Student: The target is the ribosomal silencing factor RsfS from a Bacillota bacterium.

Target sequence: MSFLSNTLILLSETKTCEWGVLMQSLELAKRIIELADERKAQDPLMLDLRDLTIVTDYFVLLTGTSRPHVLGIADNIREELAETGINPEQREVDRDAHWLLLDYGGVVVHIFQAETRLFYSLERLWNDAKQVPLDDLLC

Starting minibinder: SMSLAERIRELAEKIAKMPPPIARGNLRLMVDRIEAKRENLTDEQIEENLERIERKLEEALSQ

Here is the predicted structure of the unmutated complex.
């Protein structure tokens, strides 16, 4: 495997990284879900907020089974997107990683441990948001 | 009458007192975004978004 082979793969996949973060929020949210799936995140959900607010476009909700799993999902997302020049504007996590937030502007990512997601369901808080189908995205 | 800037501040303070940390974090982010974009938004856009956040806050507190 050569150095150039890895570089060409990254450039072909993320051709917009050299000219800033012009990726549409939907494409970014889909990429985030793919990266979360690489770390076996559970119960992915994408909420479309564009008809409800002007301050963000999508929420991505993800579940990890433990503190290390939540952190591992978040790390893979951050590290892979950083290679393409995309970094979060804000990040929050509690000590036990029951809940972790990554703010990418047009996409806000919430990663929960399962009990926390069920008890404080953002799905219910935002039940008027459309859910984006993910069937074609996840294999 | 209360200015939009005062409404934003009061809503942020009310959200900061919420017991559920996840709803608090989510709604705080939305209010912070309105404040950051205020110069690029019409008063009507600001009012509509603040009203929605206020309703979400009240729904979360009533549980």
């Amino acid at each position: 495997m050569s150095f150039l082979s890895n570089t060409l793969i990254l450039l072909s996949e993320t051709k917009t990284c050299e000219w800033g973060v012009l990726m549409q929020s939907l494409e970014l949210a889909k990429r985030i879900i793919e990266l979360a799936d690489e770390r076996k995140a559970q119960d992915p959900l994408m909420l479309d907020l564009r008809d409800l607010t002007i301050v963000t476009d999508y929420f991505v909700l993800l579940t990890g089974t433990s503190r290390p799993h939540v952190l591992g999902i978040a790390d893979n997302i951050r590290e892979e997107l950083a290679e393409t020049g995309i970094n979060p504007e804000q990040r929050e996590v509690d000590r036990d990683a029951h809940w972790l937030l990554l703010d990418y502007g047009g996409v806000v990512v919430h990663i929960f441990q399962a009990e926390t997601r069920l008890f404080y369901s953002l799905e219910r808080l935002w039940n008027d948001a459309k859910q984006v189908p993910l069937d074609d995205l996840l294999c | 009458s209360m200015s939009l800037a005062e409404r934003i501040r009061e809503l942020a303070e009310k959200i900061a007192k919420m017991p559920p940390p996840i709803a608090r974090g989510n709604l705080r982010l939305m209010v912070d975004r309105i404040e950051a974009k205020r110069e690029n938004l019409t008063d009507e856009q600001i009012e509509e978004n603040l009203e929605r956040i206020e309703r979400k806050l009240e729904e979360a507190l009533s549980q």

All structures and effects on binding here are a model's predictions, not measurements.

What happens with binder Arg52 to Glu plus Lys56 to Ile?

Tutor: The pair is expected to hurt. Arg52 touched the target's Leu52, while Lys56 formed a salt bridge with target Asp128 and a hydrogen bond to target Leu125's backbone. The mutant has no reliable placement. Removing positive charge near that aspartate may matter, but the edits can't be separated.

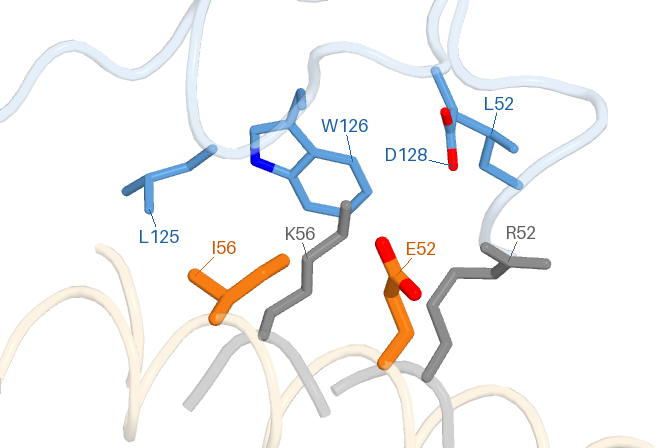
Arg52 to Glu and Lys56 to Ile near target Leu52, Leu125, Trp126 and Asp128, with old side chains gray, new ones orange and target residues blue. Dashes in these pictures mark polar contacts in a single prediction; only those that persist from model to model count as bonds in the text.

Student: And Asn49 to Leu?

Tutor: A predicted loss, again without a trustworthy pose. Asn49 hydrogen-bonded to the target's Thr53 and Ile54 backbone, which a leucine side chain cannot do.

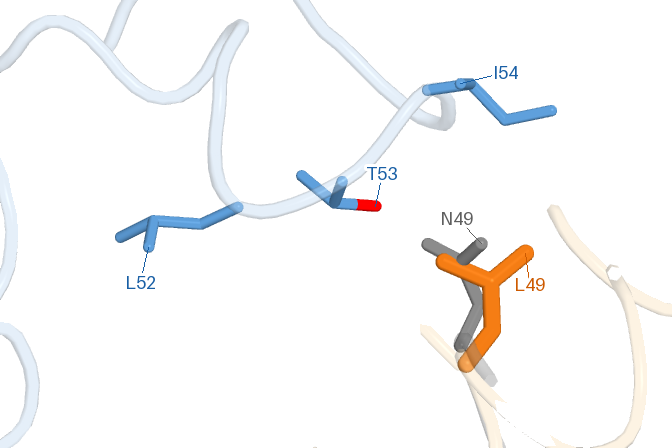
Asn49 to Leu near target Leu52, Thr53 and Ile54.

Student: What about Ile22 to Pro?

Tutor: A large predicted gain, making this the current lead. Proline keeps isoleucine's contacts with target Trp99, Phe112 and Tyr120 but drops Thr116 and Leu122, while binder Asn26 settles against target His110. A compact residue may fit this aromatic patch better, though contacts alone don't explain so large a gain.

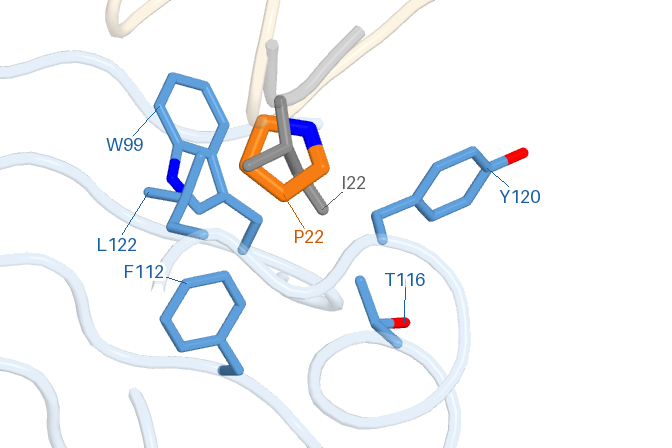
Ile22 to Pro among target Trp99, Phe112, Thr116, Tyr120 and Leu122.

Student: Leu41 to Asn with Lys56 to Asn?

Tutor: That mutant is less likely to bind, by the model. Asn41 still meets target Ile54, but Asn56 only grazes target Leu125, giving up lysine's salt bridge and hydrogen bond. Those losses are plausible causes, though neither edit is isolated and contacts shift elsewhere too.

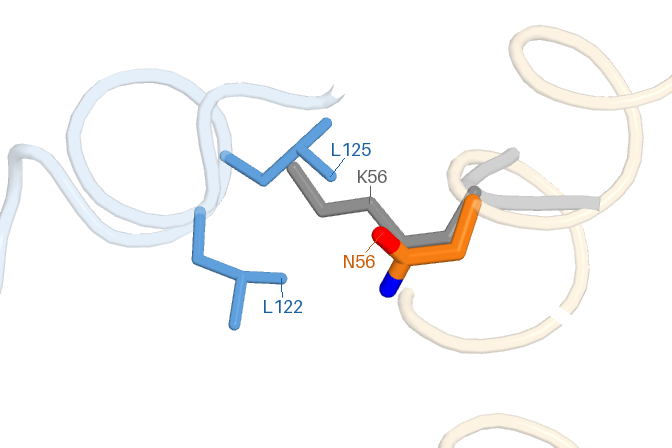
Lys56 to Asn near target Leu122 and Leu125, with the old binder laid onto the new pose.

Student: And Leu41 to Pro?

Tutor: It is expected to hurt badly. Leu41 rested against target Ile54 from the binder's loop, and the model cannot place the mutant with confidence. Proline's restricted backbone may distort that loop.

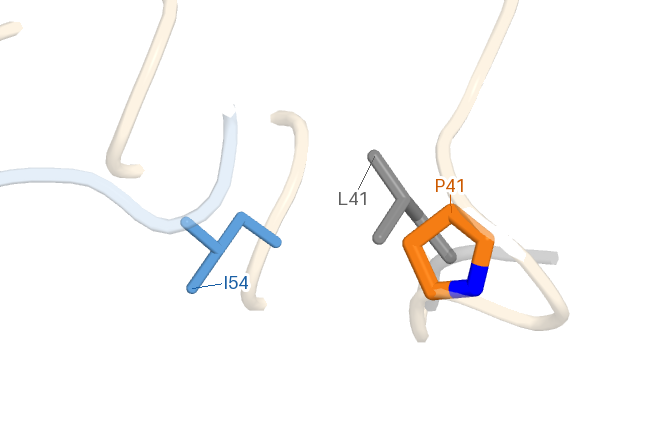
Leu41 to Pro near target Ile54, with the mutant laid onto the earlier pose.

Student: How does Met30 to Leu fare?

Tutor: It is expected to help, and joins the current lead. Leucine keeps methionine's contacts with target Val55, Phe59 and Trp126, losing Thr53. A less flexible side chain may fill this hydrophobic spot more economically.

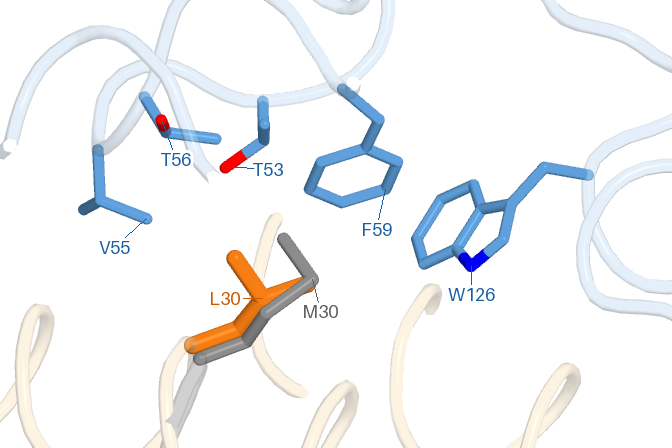
Met30 to Leu among target Thr53, Val55, Thr56, Phe59 and Trp126.

Student: Lys56 to Asp together with Glu59 to Asn?

Tutor: A large predicted loss, with no dependable pose. Binder Glu59 only brushed target Leu125, whereas Lys56 paired with target Asp128. Putting like charges together could be costly, although both edits remain suspects.

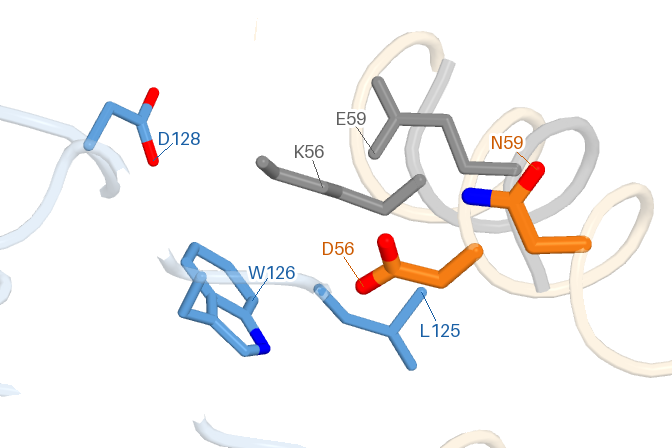
Lys56 to Asp and Glu59 to Asn near target Leu125, Trp126 and Asp128.

Student: What does Pro21 to Gly do?

Tutor: Predicted binding is about unchanged, so the current lead stays. Proline leaned on target Trp99 from a binder loop, and glycine hardly reaches it. That contact seems dispensable.

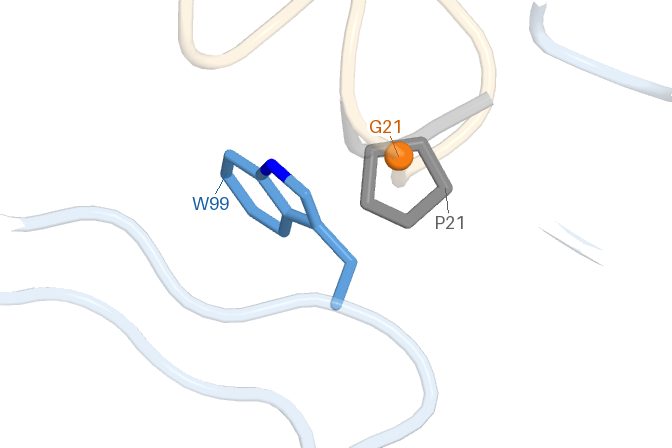
Pro21 to Gly beside target Trp99.

Student: Leu27 to Phe plus Arg33 to His?

Tutor: The model makes this mutant far less likely to bind. Phe27 gains contact with target Leu125. His33 hydrogen-bonds to the target's Asp103 and Val55 backbone, but lacks arginine's salt bridges to target Glu89 and Asp103. Shorter and mostly neutral, histidine probably serves this acidic pair poorly, though Phe27 may share the blame.

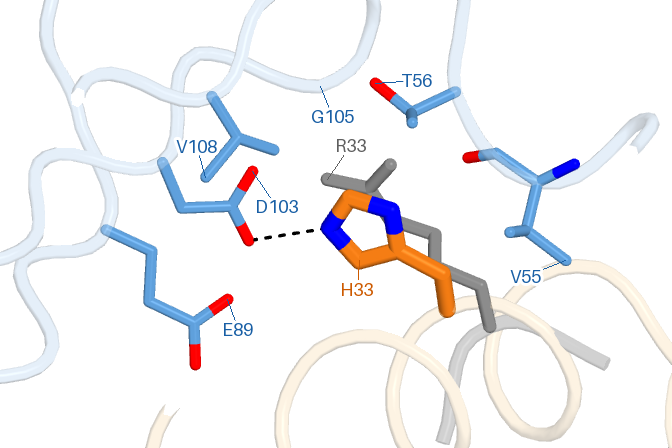
Arg33 to His near target Val55, Glu89, Asp103 and Gly105.

Student: And Gly25 to Glu?

Tutor: Expect it to hurt considerably. Gly25 lay close to target Glu92, Trp99 and Leu101. Glutamate presses against target Val93 and Trp99, and several binder contacts elsewhere disappear. I infer crowding, perhaps with repulsion from Glu92.

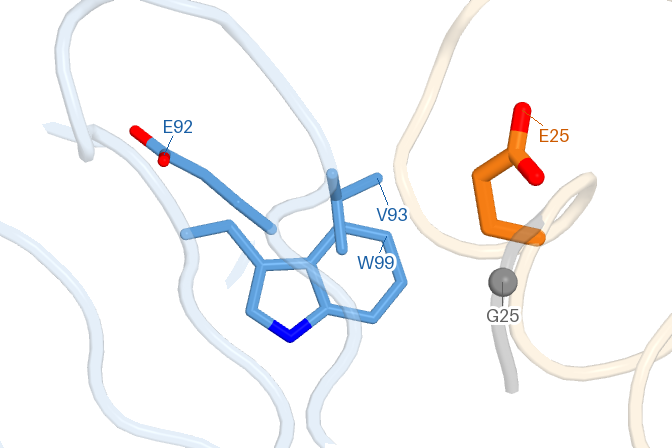
Gly25 to Glu near target Glu92, Val93 and Trp99.

Student: What about Leu29 to Ser?

Tutor: The predicted loss is large. Leucine covered Leu101, Asp103 and Val108 on the target's strands, while serine scarcely reaches the latter two. It is probably too small to cover that surface.

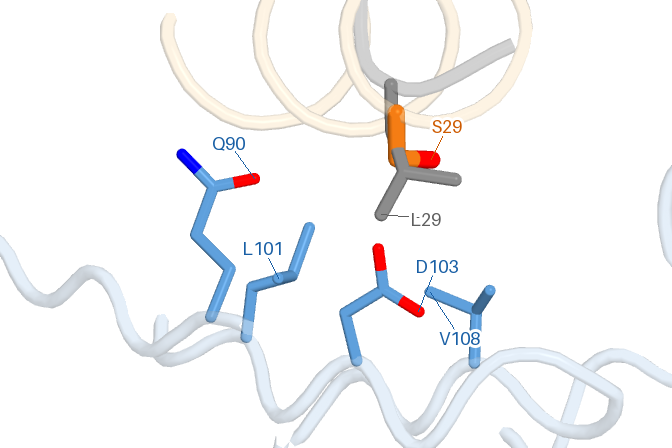
Leu29 to Ser near target Leu101, Asp103 and Val108.

Student: Ala60 to Met?

Tutor: Much less likely to bind, by the model. Methionine makes fuller contact with target Leu125 than alanine did, but binder Pro21 loses target Trp99, and binder Pro22 loses target Phe112 and Tyr120. The added bulk may shift the binder off the aromatic patch.

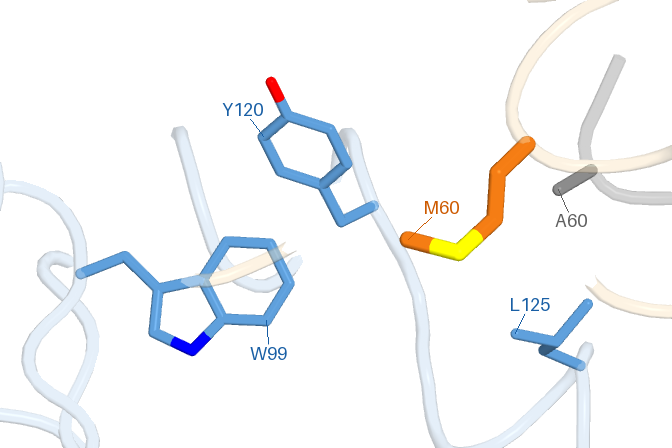
Ala60 to Met with target Trp99, Tyr120 and Leu125.

Student: Pro21 to Gly again, now with Arg52 to Leu?

Tutor: A predicted gain, and both edits enter the current lead. Glycine again barely reaches target Trp99 and was neutral alone, so the leucine probably deserves the credit. It gives up arginine's backbone hydrogen bond and a salt bridge to target Asp128, but nestles among the target's Leu52, Thr53 and Trp126. Hydrophobic packing seems worth more here.

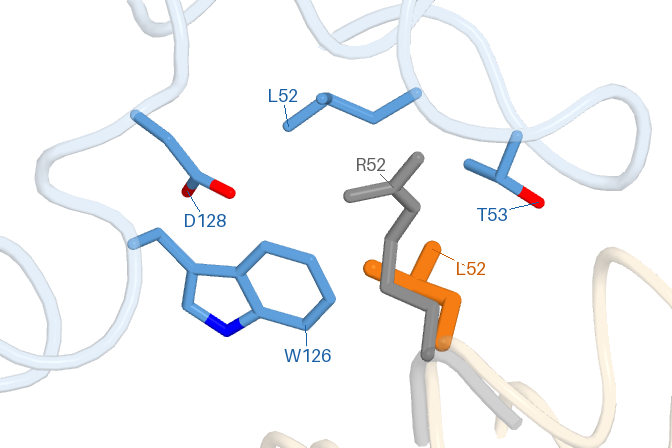
Binder Arg52 to Leu among target Leu52, Thr53, Trp126 and Asp128.

Student: Asn40 to Ser with Ala60 to Pro?

Tutor: Together they are expected to hurt. Neither residue at binder position 40 holds a lasting contact, and proline touches target Leu125 as alanine did. The contacts explain little, though proline could disrupt the binder's last helix.

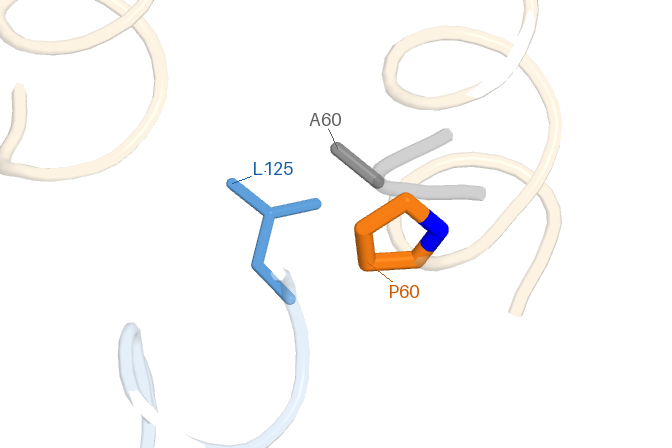
Ala60 to Pro beside target Leu125.

Student: And Ser62 to Ala?

Tutor: The prediction hardly moves, and the edit isn't kept. Neither side chain, near the binder's tail, engages the target consistently.

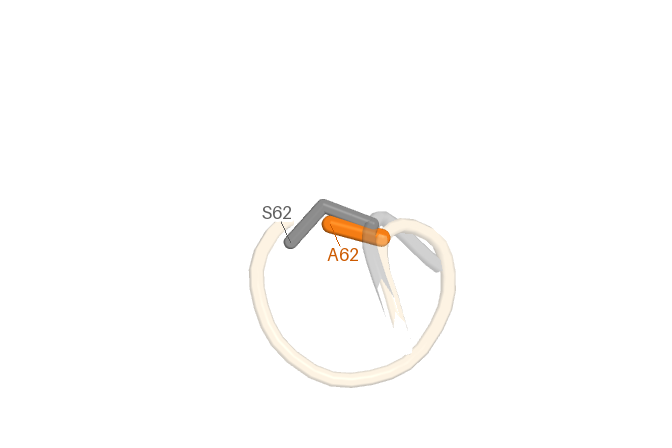
Ser62 to Ala, with no target residue close enough to draw.

Student: What of Pro22 to Ala?

Tutor: About as likely to bind, by the model, so proline stays. Alanine retains target Trp99 and Phe112 while losing Tyr120 and Leu122. Proline's ring therefore seems inessential.

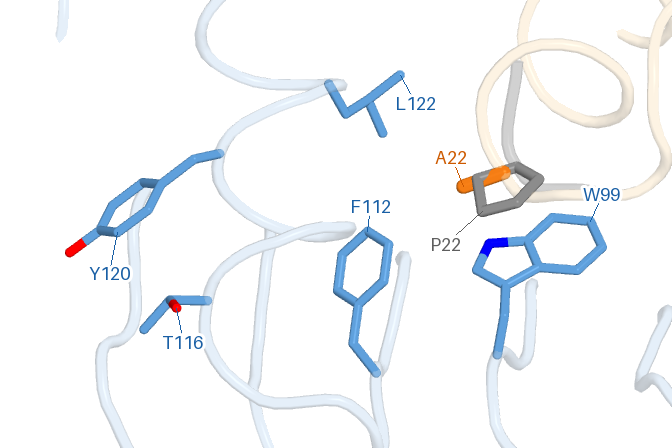
Pro22 to Ala near target Trp99, Phe112, Tyr120 and Leu122.

Student: Pro22 to Tyr combined with Leu29 to Asn?

Tutor: No clear predicted change, and neither is adopted. Tyrosine keeps target Trp99 and Phe112, reaches Leu118, and hydrogen-bonds to Ser121 and the Leu122 backbone, so bulk can be accommodated here. Asn29 loses target Val108 but keeps Leu101 and hydrogen-bonds to Asp103. Both edits may be tolerated, or their effects may cancel.

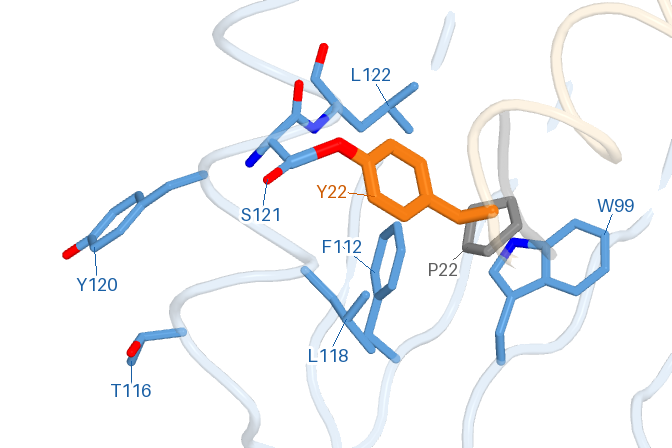
Pro22 to Tyr near target Trp99, Phe112, Leu118, Ser121 and Leu122.

Student: Ala23 to His and Lys37 to Met?

Tutor: This mutant is more likely to bind, by the model, and becomes the current lead. Ala23 only skimmed target Leu122, whereas histidine lies against target Tyr120 and hydrogen-bonds to its backbone. Met37 reaches hydrophobic target Val55, where lysine had no stable contact. Either or both could be responsible.

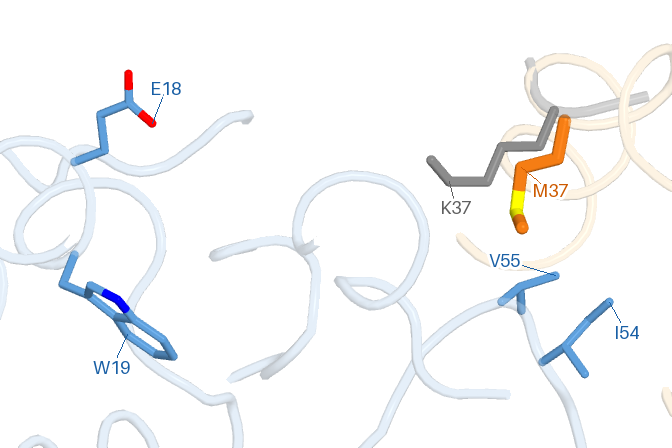
Lys37 to Met near target Glu18, Trp19, Ile54 and Val55.

Student: And Arg24 to Lys?

Tutor: Predicted binding stays level, so arginine remains. It only grazed target Glu92, and lysine keeps the charge without a persistent contact. The position seems peripheral.

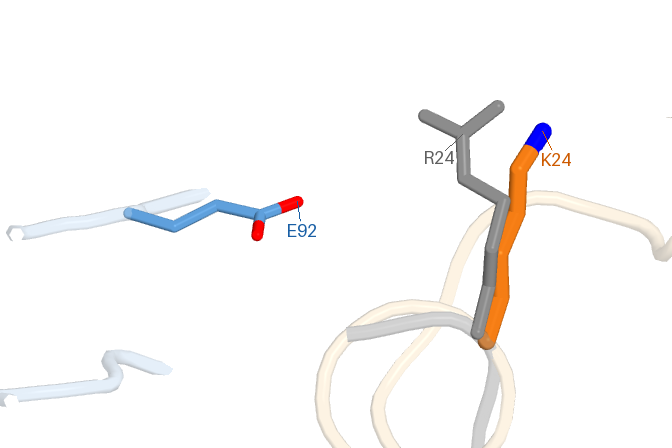
Arg24 to Lys near target Glu92.

Student: Which design comes out best overall?

Tutor: The current lead, which the model finds far more likely to bind than the start, with a confidently predicted interface. It carries Pro21 to Gly, Ile22 to Pro, Ala23 to His, Met30 to Leu, Lys37 to Met and Arg52 to Leu.

Final sequence: SMSLAERIRELAEKIAKMPPGPHRGNLRLLVDRIEAMRENLTDEQIEENLELIERKLEEALSQ

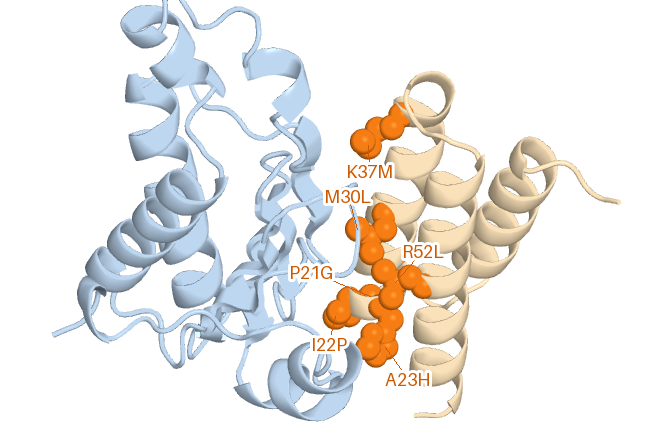
The final complex, with the target pale blue, the binder pale orange and side chains that differ from the start as orange spheres.

Student: So what does this target want from a binder?

Tutor: The predictions favor hydrophobic packing flanked by polar anchors. Binder position 22 meets target Trp99 and Phe112, where proline beats isoleucine and alanine does about as well as proline. Leucine suits binder position 29 against target Leu101 and Val108, position 30 against target Val55, Phe59 and Trp126, and position 52 against the target's Leu52 and Trp126. Binder Leu41 covers target Ile54, and His23 and Met37 are favored as a pair, reaching target Tyr120 and Val55.

For anchors, the predictions favor keeping binder Asn49 for hydrogen bonds to target Thr53 and Ile54. They also point to Arg33 facing target Glu89 and Asp103, and Lys56 facing target Asp128, though those two change only alongside other edits. Binder Asn26 and Arg28 meet target Trp126 and Glu92 but are never varied.

The predictions favor keeping binder Gly25 and Ala60 small, and avoiding serine at 29, proline at 41 and probably at 60, and acidic side chains facing the target's own acidic residues.